# Mutations at the interface of a minibinder and a DUF1643 protein

The site on the target, a DUF1643 domain-containing protein from an unclassified Microbacterium, poses a problem of mixed chemistry. Leucine, valine and tryptophan side chains form a nonpolar patch, with glutamates and arginines close by. A binder has to cover the patch without stripping water from charged groups that it leaves unpaired. The starting design is a 66-residue minibinder that meets the site with two helices.

Target sequence: MPGLTKRGKYTRRLLAILANPSLDQYSRTARRVQAAGTLLGFPDITIANLFAEPSKSSRDIRLLGCDRHGWLKARDLISRELRSADAVLLGFGTIPVSGLAKAHLDDQKAWLRRQLELASHAYVWQVGNARHPSRWHQYLSDRHGRTSGGTFEERLVEQLRQVPISDALSA

Starting binder sequence: MLTKKERREAYPELIAKINEEHREIARESPDRDPAELFEEFKKYYRRKIREFREQNRRDDRRRRRR

Backbone model:
Amino acid sequence: MPGLTKRGKYTRRLLAILANPSLDQYSRTARRVQAAGTLLGFPDITIANLFAEPSKSSRDIRLLGCDRHGWLKARDLISRELRSADAVLLGFGTIPVSGLAKAHLDDQKAWLRRQLELASHAYVWQVGNARHPSRWHQYLSDRHGRTSGGTFEERLVEQLRQVPISDALSA
Amino acid sequence: MLTKKERREAYPELIAKINEEHREIARESPDRDPAELFEEFKKYYRRKIREFREQNRRDDRRRRRR
């Protein structure tokens, strides 16, 4: 039995794990995750974040991420949603933290990897290297150069990849 | 033969039909590897989009000839 894919039944729910809640870009981010879910055959999507405190920019996580609270709070939602998730997409991107916040981020990713293993998710979906959905349009444009009739969805379907969790969450 | 407006409206409907068929096939194939199904779906998706665009080019040529 291959350990590289989820065995058995058709899956219906996609859990997308992003960086932190975005007050400014939520609807665009949710639409892009929904598009990915639709293309992958998972009509139900849920978005969770590695860090639970909302922010208007990634700079806020540099300060707020020094406190363990936002990281630990995010764990409850992720754990709950993993129990019912049929597939997982990683889209937390590059989180611009250092020092204590970086240590917490590293702990969070290690914790996430263990949770995925416990929930029998040997693989995850991603665009690029867990690129955040807010950056998918630029990433897709860079790889296609001059577009010849390609829509966002047409480009996205070509760049969604399933990878082992060891590749996606390596230190 | 579709007008420019009708083509703009037909494309989202085409995408919805493609995605519905994907969901239906996946639901009817619960033992299939989801990644394998997605690769098959990508081939189907590409073909349908290409056919739609080729038909639009034929329609444009006929409209210009009048």
């Amino acid at each position: 039995m291959p350990g590289l894919t989820k065995r058995g039944k058709y899956t219906r729910r996609l859990l997308a794990i992003l960086a932190n809640p975005s007050l400014d870009q939520y609807s665009r981010t949710a639409r892009r995750v929904q598009a990915a879910g639709t293309l992958l055959g998972f009509p139900d999507i849920t978005i969770a974040n590695l860090f639970a405190e909302p922010s208007k920019s990634s700079r806020d996580i540099r300060l707020l991420g020094c406190d363990r609270h936002g990281w630990l709070k995010a764990r409850d939602l992720i754990s709950r949603e993993l129990r019912s998730a049929d597939a997982v997409l990683l889209g937390f991107g590059t989180i611009p933290v250092s020092g204590l916040a970086k240590a917490h981020l590293d702990d969070q990713k290690a914790w996430l990897r263990r949770q995925l293993e416990l929930a029998s998710h040997a693989y995850v979906w991603q665009v690029g290297n867990a690129r955040h959905p807010s950056r998918w349009h630029q990433y897709l444009s860079d790889r296609h150069g001059r577009t010849s009739g390609g829509t966002f969805e047409e480009r996205l379907v070509e760049q969604l990849r399933q990878v082992p969790i060891s590749d996606a969450l390596s230190a | 033969m579709l007008t420019k407006k009708e083509r703009r409206e037909a494309y989202p409907e085409l995408i919805a039909k493609i995605n519905e068929e994907h969901r239906e096939i996946a639901r009817e194939s619960p033992d299939r590897d989801p990644a394998e199904l997605f690769e098959e779906f990508k081939k189907y998706y590409r073909r349908k989009i290409r056919e739609f665009r080729e038909q639009n080019r034929r329609d444009d040529r006929r409209r210009r000839r009048r």

All structures here, and every gain, loss or lack of change in binding, are computed rather than measured. Each round mutates the current lead, which is the best design so far and initially the starting one, and is compared with it.

## Round 1: P34K

Binder Pro34, in helix 2, has no steady contact with the target. With P34K, the predicted affinity is compromised. The variant cannot be placed on the target with confidence, so its contacts are unknown. One possibility is that lysine is repelled by nearby basic residues of the target.

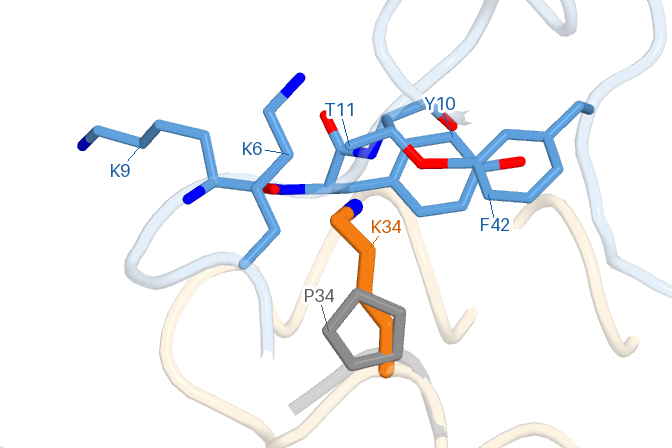
P34K overlaid on the earlier pose, with the old side chain in gray, the new one in orange, and target residues including Lys6, Lys9 and Tyr10 in blue. Each close-up shows one of several predicted models, with close polar atoms joined by dashes; the text follows the consensus of the predictions, so the two can differ.

## Round 2: A26F

Binder Ala26, in helix 1, also lacks a steady partner. The computed effect of A26F on binding is negative. No reliable bound arrangement emerges, perhaps because a phenyl ring needs more room than this position offers.

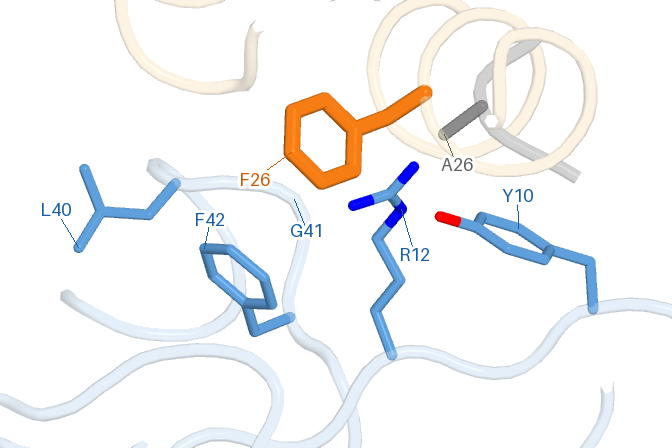
A26F near target Tyr10, Arg12 and Phe42.

## Round 3: R53F

Binder Arg53, in helix 2, forms a salt bridge with target Glu154, and it rests against target Gly149 while hydrogen bonding to its backbone. Provided R53F is present, the binder's hold is predicted to loosen. The variant's placement is uncertain. A nonpolar ring is probably a poor match for this polar, acidic edge of the site.

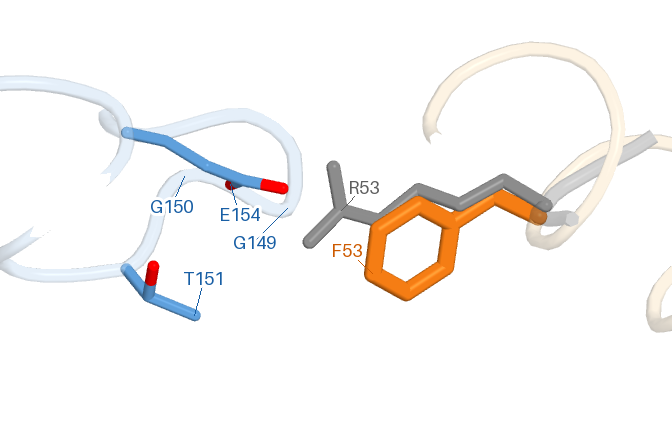
R53F overlaid on the earlier pose, with target Gly149, Thr151 and Glu154.

## Round 4: F41L

Binder Phe41, in helix 2, lies against target Leu39. Modelled engagement of the target wanes in the F41L variant, and no dependable complex results. Leucine is still hydrophobic, so the loss may reflect the ring's size and shape, either at the interface or between the binder's helices.

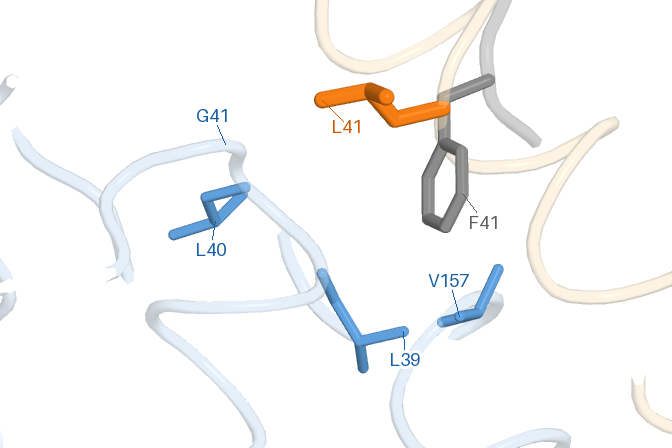
F41L beside target Leu39, Leu40 and Val157.

## Round 5: R53I

R53I puts a branched hydrocarbon in place of the arginine that reaches target Gly149 and Glu154. This mutation is expected to lower affinity for the target. The new contacts cannot be assigned, but isoleucine has no polar group to offer a carboxylate or a backbone, a plausible cause.

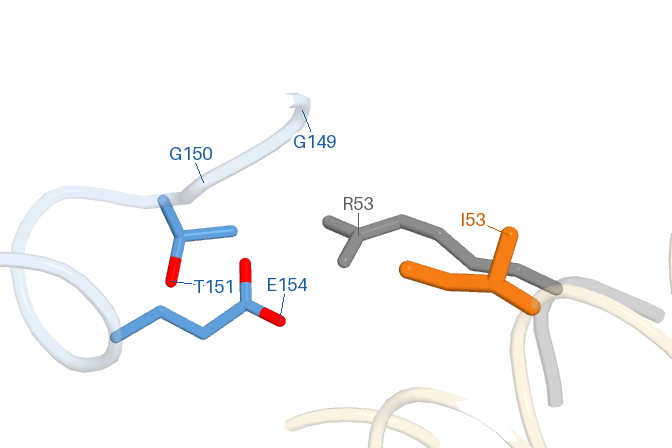
R53I with target Gly149, Gly150 and Glu154.

## Round 6: Y45D

Binder Tyr45, in helix 2, covers target Leu39, Glu154 and Val157. In the prediction, Y45D appears detrimental to binding and leaves the binding mode unresolved. Aspartate likely gives up nonpolar coverage while bringing a negative charge close to target Glu154.

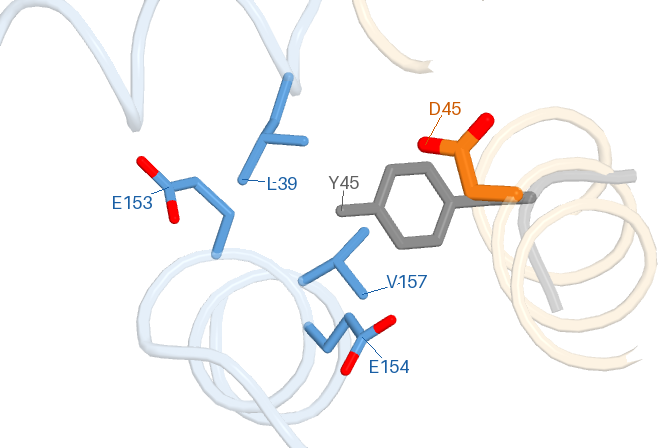
Y45D overlaid on the earlier pose, with target Leu39, Glu153, Glu154 and Val157.

## Round 7: F41V and I49N

In helix 2, binder Phe41 touches target Leu39, and binder Ile49 leans on target Glu154. Predicted affinity falls with F41V and I49N together, and the complex is poorly defined. Both mutations remove nonpolar surface. The result agrees with a need for bulk at binder position 41, although neither mutation can be blamed alone.

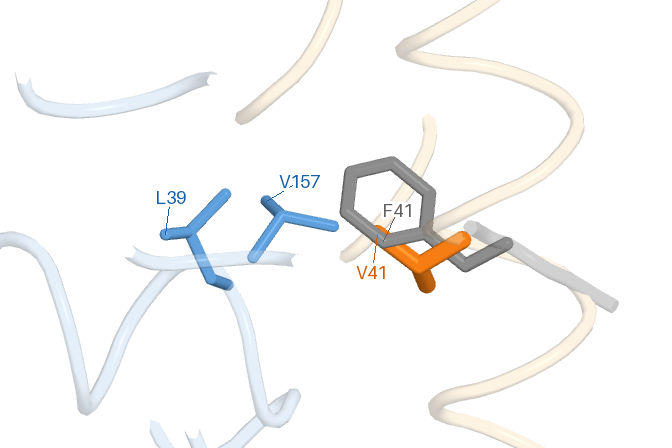
F41V with target Leu39 and Val157.

## Round 8: R53S

R53S exchanges the arginine that spans target Gly149 and Glu154 for a small hydroxyl side chain. Its modelled effect on binding is negative. No trustworthy structure is available, but the result suggests that polarity alone is insufficient in a side chain this short.

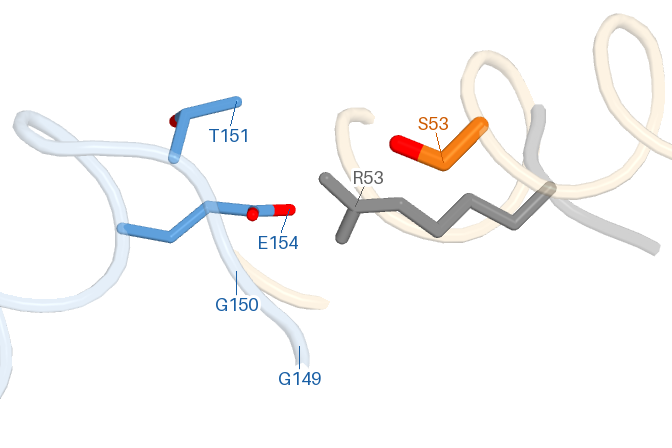
R53S near target Gly149, Thr151 and Glu154.

## Round 9: R46Y

Binder Arg46, in helix 2, forms a salt bridge with target Glu158. With R46Y present, the binder's grip is expected to slacken. The variant finds no convincing position on the target, and loss of the charge pair is the simplest explanation.

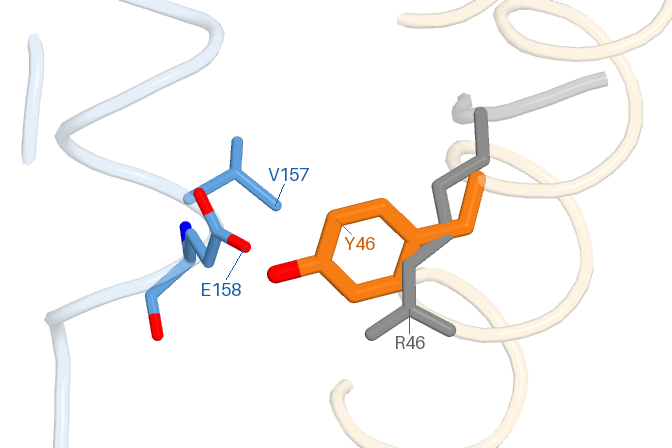
R46Y beside target Val157 and Glu158.

## Round 10: Y11K and R53E

Binder Tyr11, in helix 1, sits against target Thr151 and hydrogen bonds to both it and target Glu154, the salt-bridge partner of binder Arg53. Computed engagement weakens in the variant carrying Y11K and R53E, whose contacts remain undetermined. The new glutamate may repel target Glu154, and lysine may be unable to stand in for tyrosine, but the two effects cannot be separated.

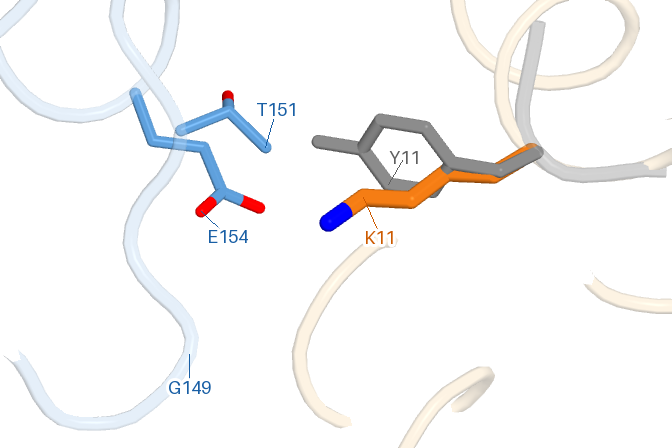
Y11K overlaid on the earlier pose, with target Gly149, Thr151 and Glu154.

## Round 11: Y11N

Y11N changes only the tyrosine that bonds to target Thr151 and Glu154. It is expected to reduce affinity, and the bound geometry is uncertain. Asparagine can form hydrogen bonds, but it is probably too short to reach the same partners.

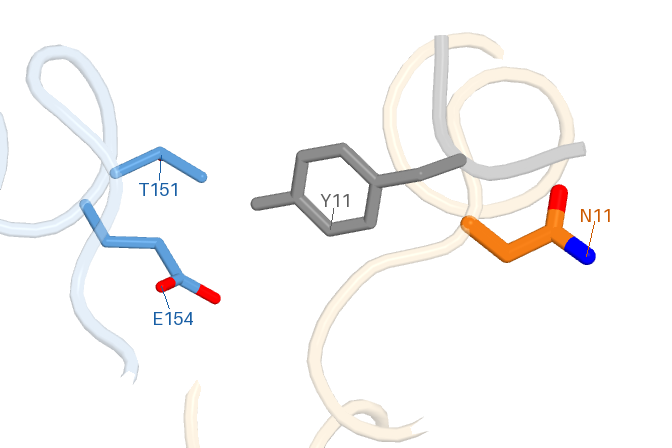
Y11N with target Thr151 and Glu154.

## Round 12: H22Y

Binder His22, in helix 1, hydrogen bonds to the backbone of target Leu39 and contacts target Leu40. H22Y appears harmful to predicted binding, with no well-supported complex. The longer tyrosine may not fit so near the target's main chain.

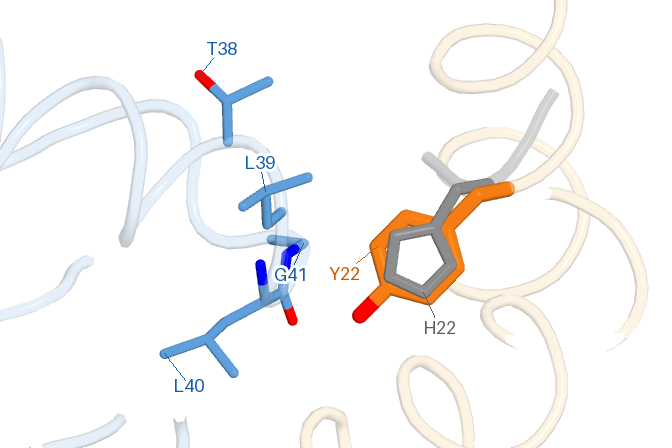
H22Y overlaid on the earlier pose, with target Thr38, Leu39, Leu40 and Gly41.

## Round 13: R53H

R53H substitutes an imidazole ring for the arginine side chain that engages target Gly149 and Glu154. Predicted affinity is essentially unaltered, and the starting design remains the current lead. Binder His53 only grazes target Glu154, so the salt bridge seems dispensable in this variant. Histidine's combination of size and polarity may set it apart from phenylalanine, isoleucine and serine, although the contacts do not explain the difference.

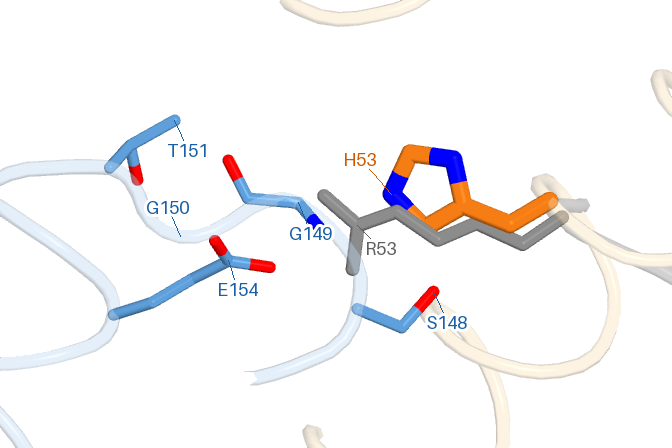
R53H near target Ser148, Gly149 and Glu154.

## Round 14: R27A

Binder Arg27, in helix 1, rests on target Tyr10. The computed effect of R27A on binding is positive, and the variant becomes the current lead. Binder Ala27 makes only marginal contact with target Arg7 and Arg12. The gain may therefore come from removing a long, positively charged side chain from a basic part of the target.

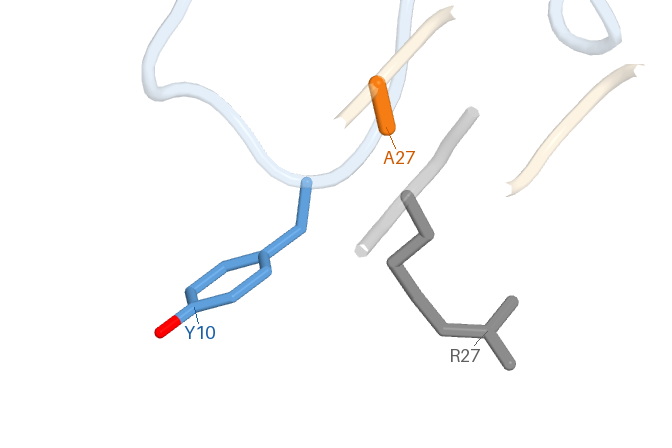
R27A beside target Tyr10.

## Round 15: R53H on the R27A background

In the current lead, binder Arg53 keeps its salt bridge to target Glu154 but has no steady contact with target Gly149. Provided R53H is added, the binder's hold is predicted to loosen, so arginine stays. Histidine again just brushes target Glu154. The charge pair may matter more in this background, which shows that a neutral result need not transfer between designs.

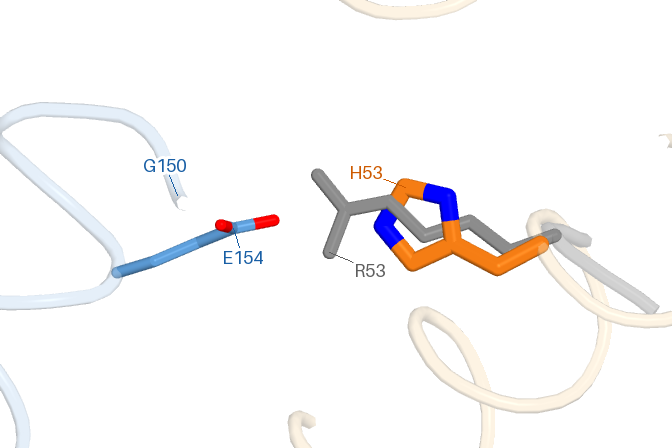
R53H with target Gly150 and Glu154.

## Round 16: H22N and Y45F

Binder His22 now touches target Leu40 and Gly41 while bonding to the backbone of target Leu39, and binder Tyr45 lies on target Glu154 and Val157. Modelled engagement intensifies with H22N and Y45F, and both are carried forward.

Binder Asn22 retains the backbone hydrogen bond with a smaller side chain. Binder Phe45 spreads across target Leu39, Glu153, Glu154 and Val157, and binder Tyr11 regains a hydrogen bond to target Thr151. Removing the hydroxyl at binder position 45 may let the ring settle more fully against the target, but the benefit cannot be assigned to either mutation.

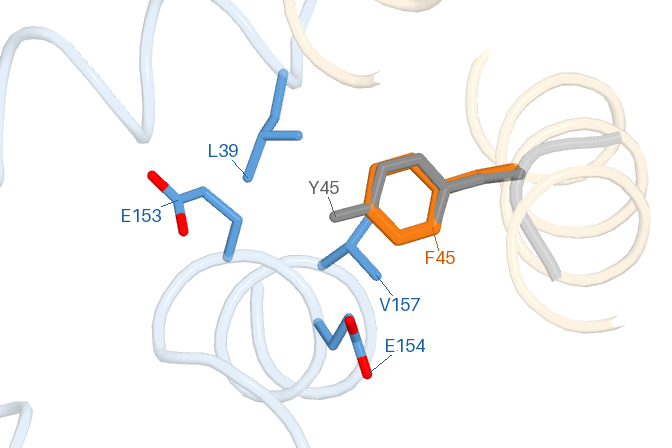
Y45F among target Leu39, Glu153, Glu154 and Val157.

## Round 17: P34D

Binder Pro34 makes only glancing contact with target Trp125 in the current lead. P34D in the binder is expected to raise affinity, and it is kept. Binder Asp34 forms a salt bridge with target Arg12. Charge complementarity is the likely reason, and it would also account for the poor result with lysine here.

Other contacts shift as well. Binder Ala26 now meets target Arg12, binder Phe41 moves from target Leu39 and Val157 to Leu40, and binder Asn22 loses its backbone hydrogen bond.

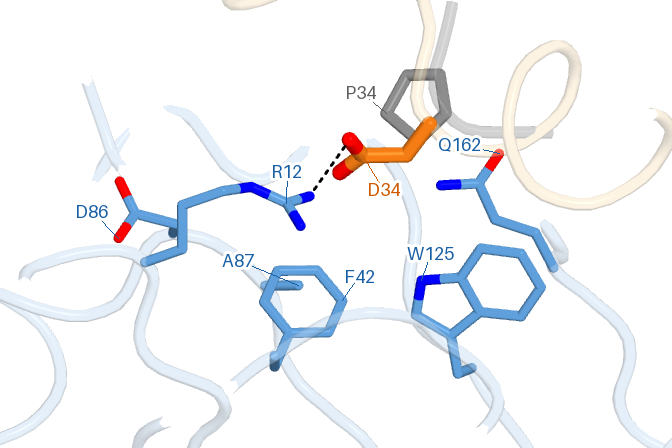
P34D with target Arg12, Asp86 and Trp125.

## Round 18: D34Q and A35Y

Binder Asp34 pairs with target Arg12, while its helix 2 neighbor Ala35 lightly touches target Trp125 and Gln162. Together, D34Q and A35Y appear inconsequential for predicted binding, and neither is adopted.

Binder Gln34 hydrogen bonds to target Trp125 and to the backbone of target Asp86, which may compensate for the lost salt bridge. Binder Tyr35, despite its size, only skims the same residues as the alanine.

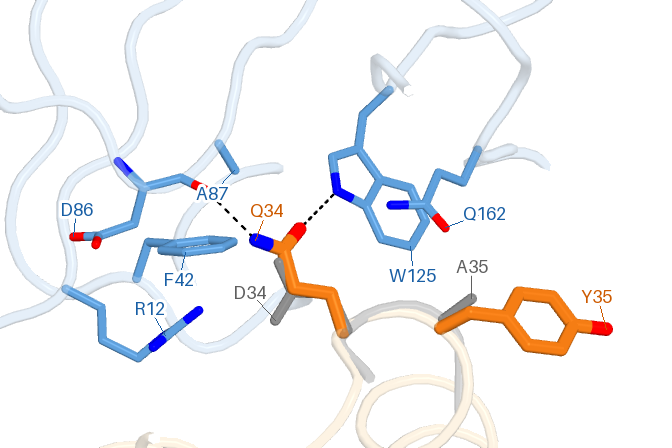
D34Q and A35Y near target Arg12, Asp86, Trp125 and Gln162.

## Round 19: R23I and E28Q

In helix 1, binder Arg23 lies against target Gly41 and Pro43, whereas binder Glu28 has no steady target contact. Predicted affinity is improved with R23I and E28Q, and this variant becomes the current lead.

Binder Ile23 keeps the arginine's contacts and adds target Thr38, and binder Asn19 gains contact with target Leu39. A compact hydrophobic side chain plausibly suits this uncharged surface better. Binder Gln28 has no steady partner either, but a contribution from its change in charge cannot be excluded.

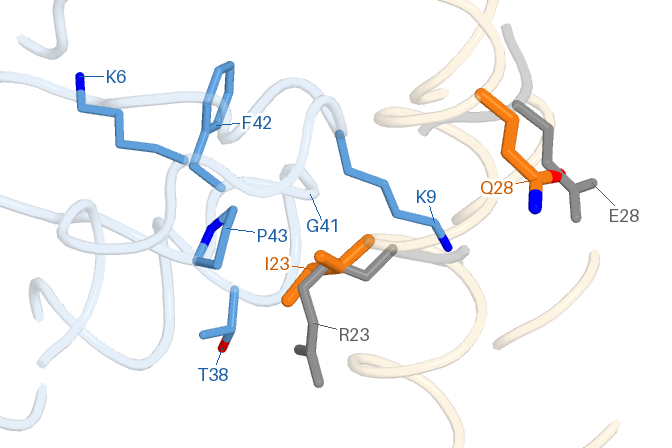
R23I and E28Q with target Lys6, Lys9, Thr38, Gly41 and Pro43.

## The final design

The best design overall carries H22N, R23I, R27A, E28Q, P34D and Y45F. It is predicted to bind far better than the starting design, and its interface is modelled with confidence.

Final binder sequence: MLTKKERREAYPELIAKINEENIEIAAQSPDRDDAELFEEFKKYFRRKIREFREQNRRDDRRRRRR

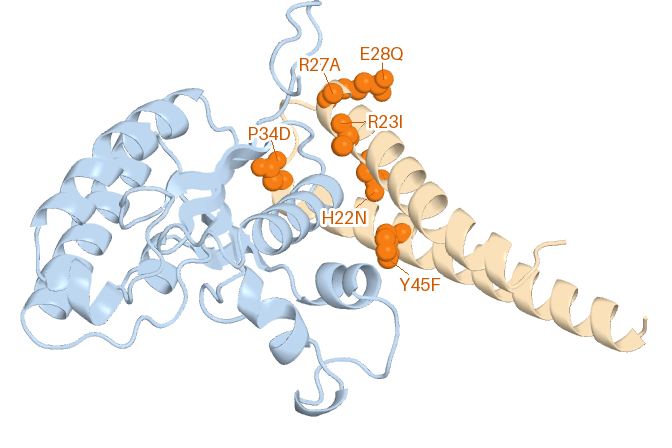
The final complex, with the target in pale blue, the binder in pale orange, and side chains that differ from the start as orange spheres.

## What this target wants from a binder

The predictions favor an aromatic center on helix 2. Binder Phe38, which no round alters, covers target Leu39, Leu40, Trp125, Val157 and Leu160, and binder Phe41 and Phe45 extend that coverage. On helix 1, they favor compact side chains facing the target: asparagine at 22, isoleucine at 23, and alanine at 26 and 27. The support for binder Asn22, Ile23 and Phe45 comes only from paired mutations.

Around this center, the favored side chains match the local polarity and charge. Binder Arg46 and Arg53 pair with target Glu158 and Glu154, binder Tyr11 hydrogen bonds to target Thr151 and Glu154, and binder Asn19 bonds to target Thr38. At the basic edge, binder Asp34 pairs with target Arg12, and a hydrogen-bonding glutamine does about as well when accompanied by A35Y.

The predictions disfavor lysine at binder position 34, arginine at 27, larger aromatic rings at 22 and 26, a smaller side chain at 41, and aspartate at 45. Every tested replacement of binder Tyr11, Arg46 or Arg53 also lowers predicted binding, apart from histidine at 53, which is tolerated in the starting design but not after R27A.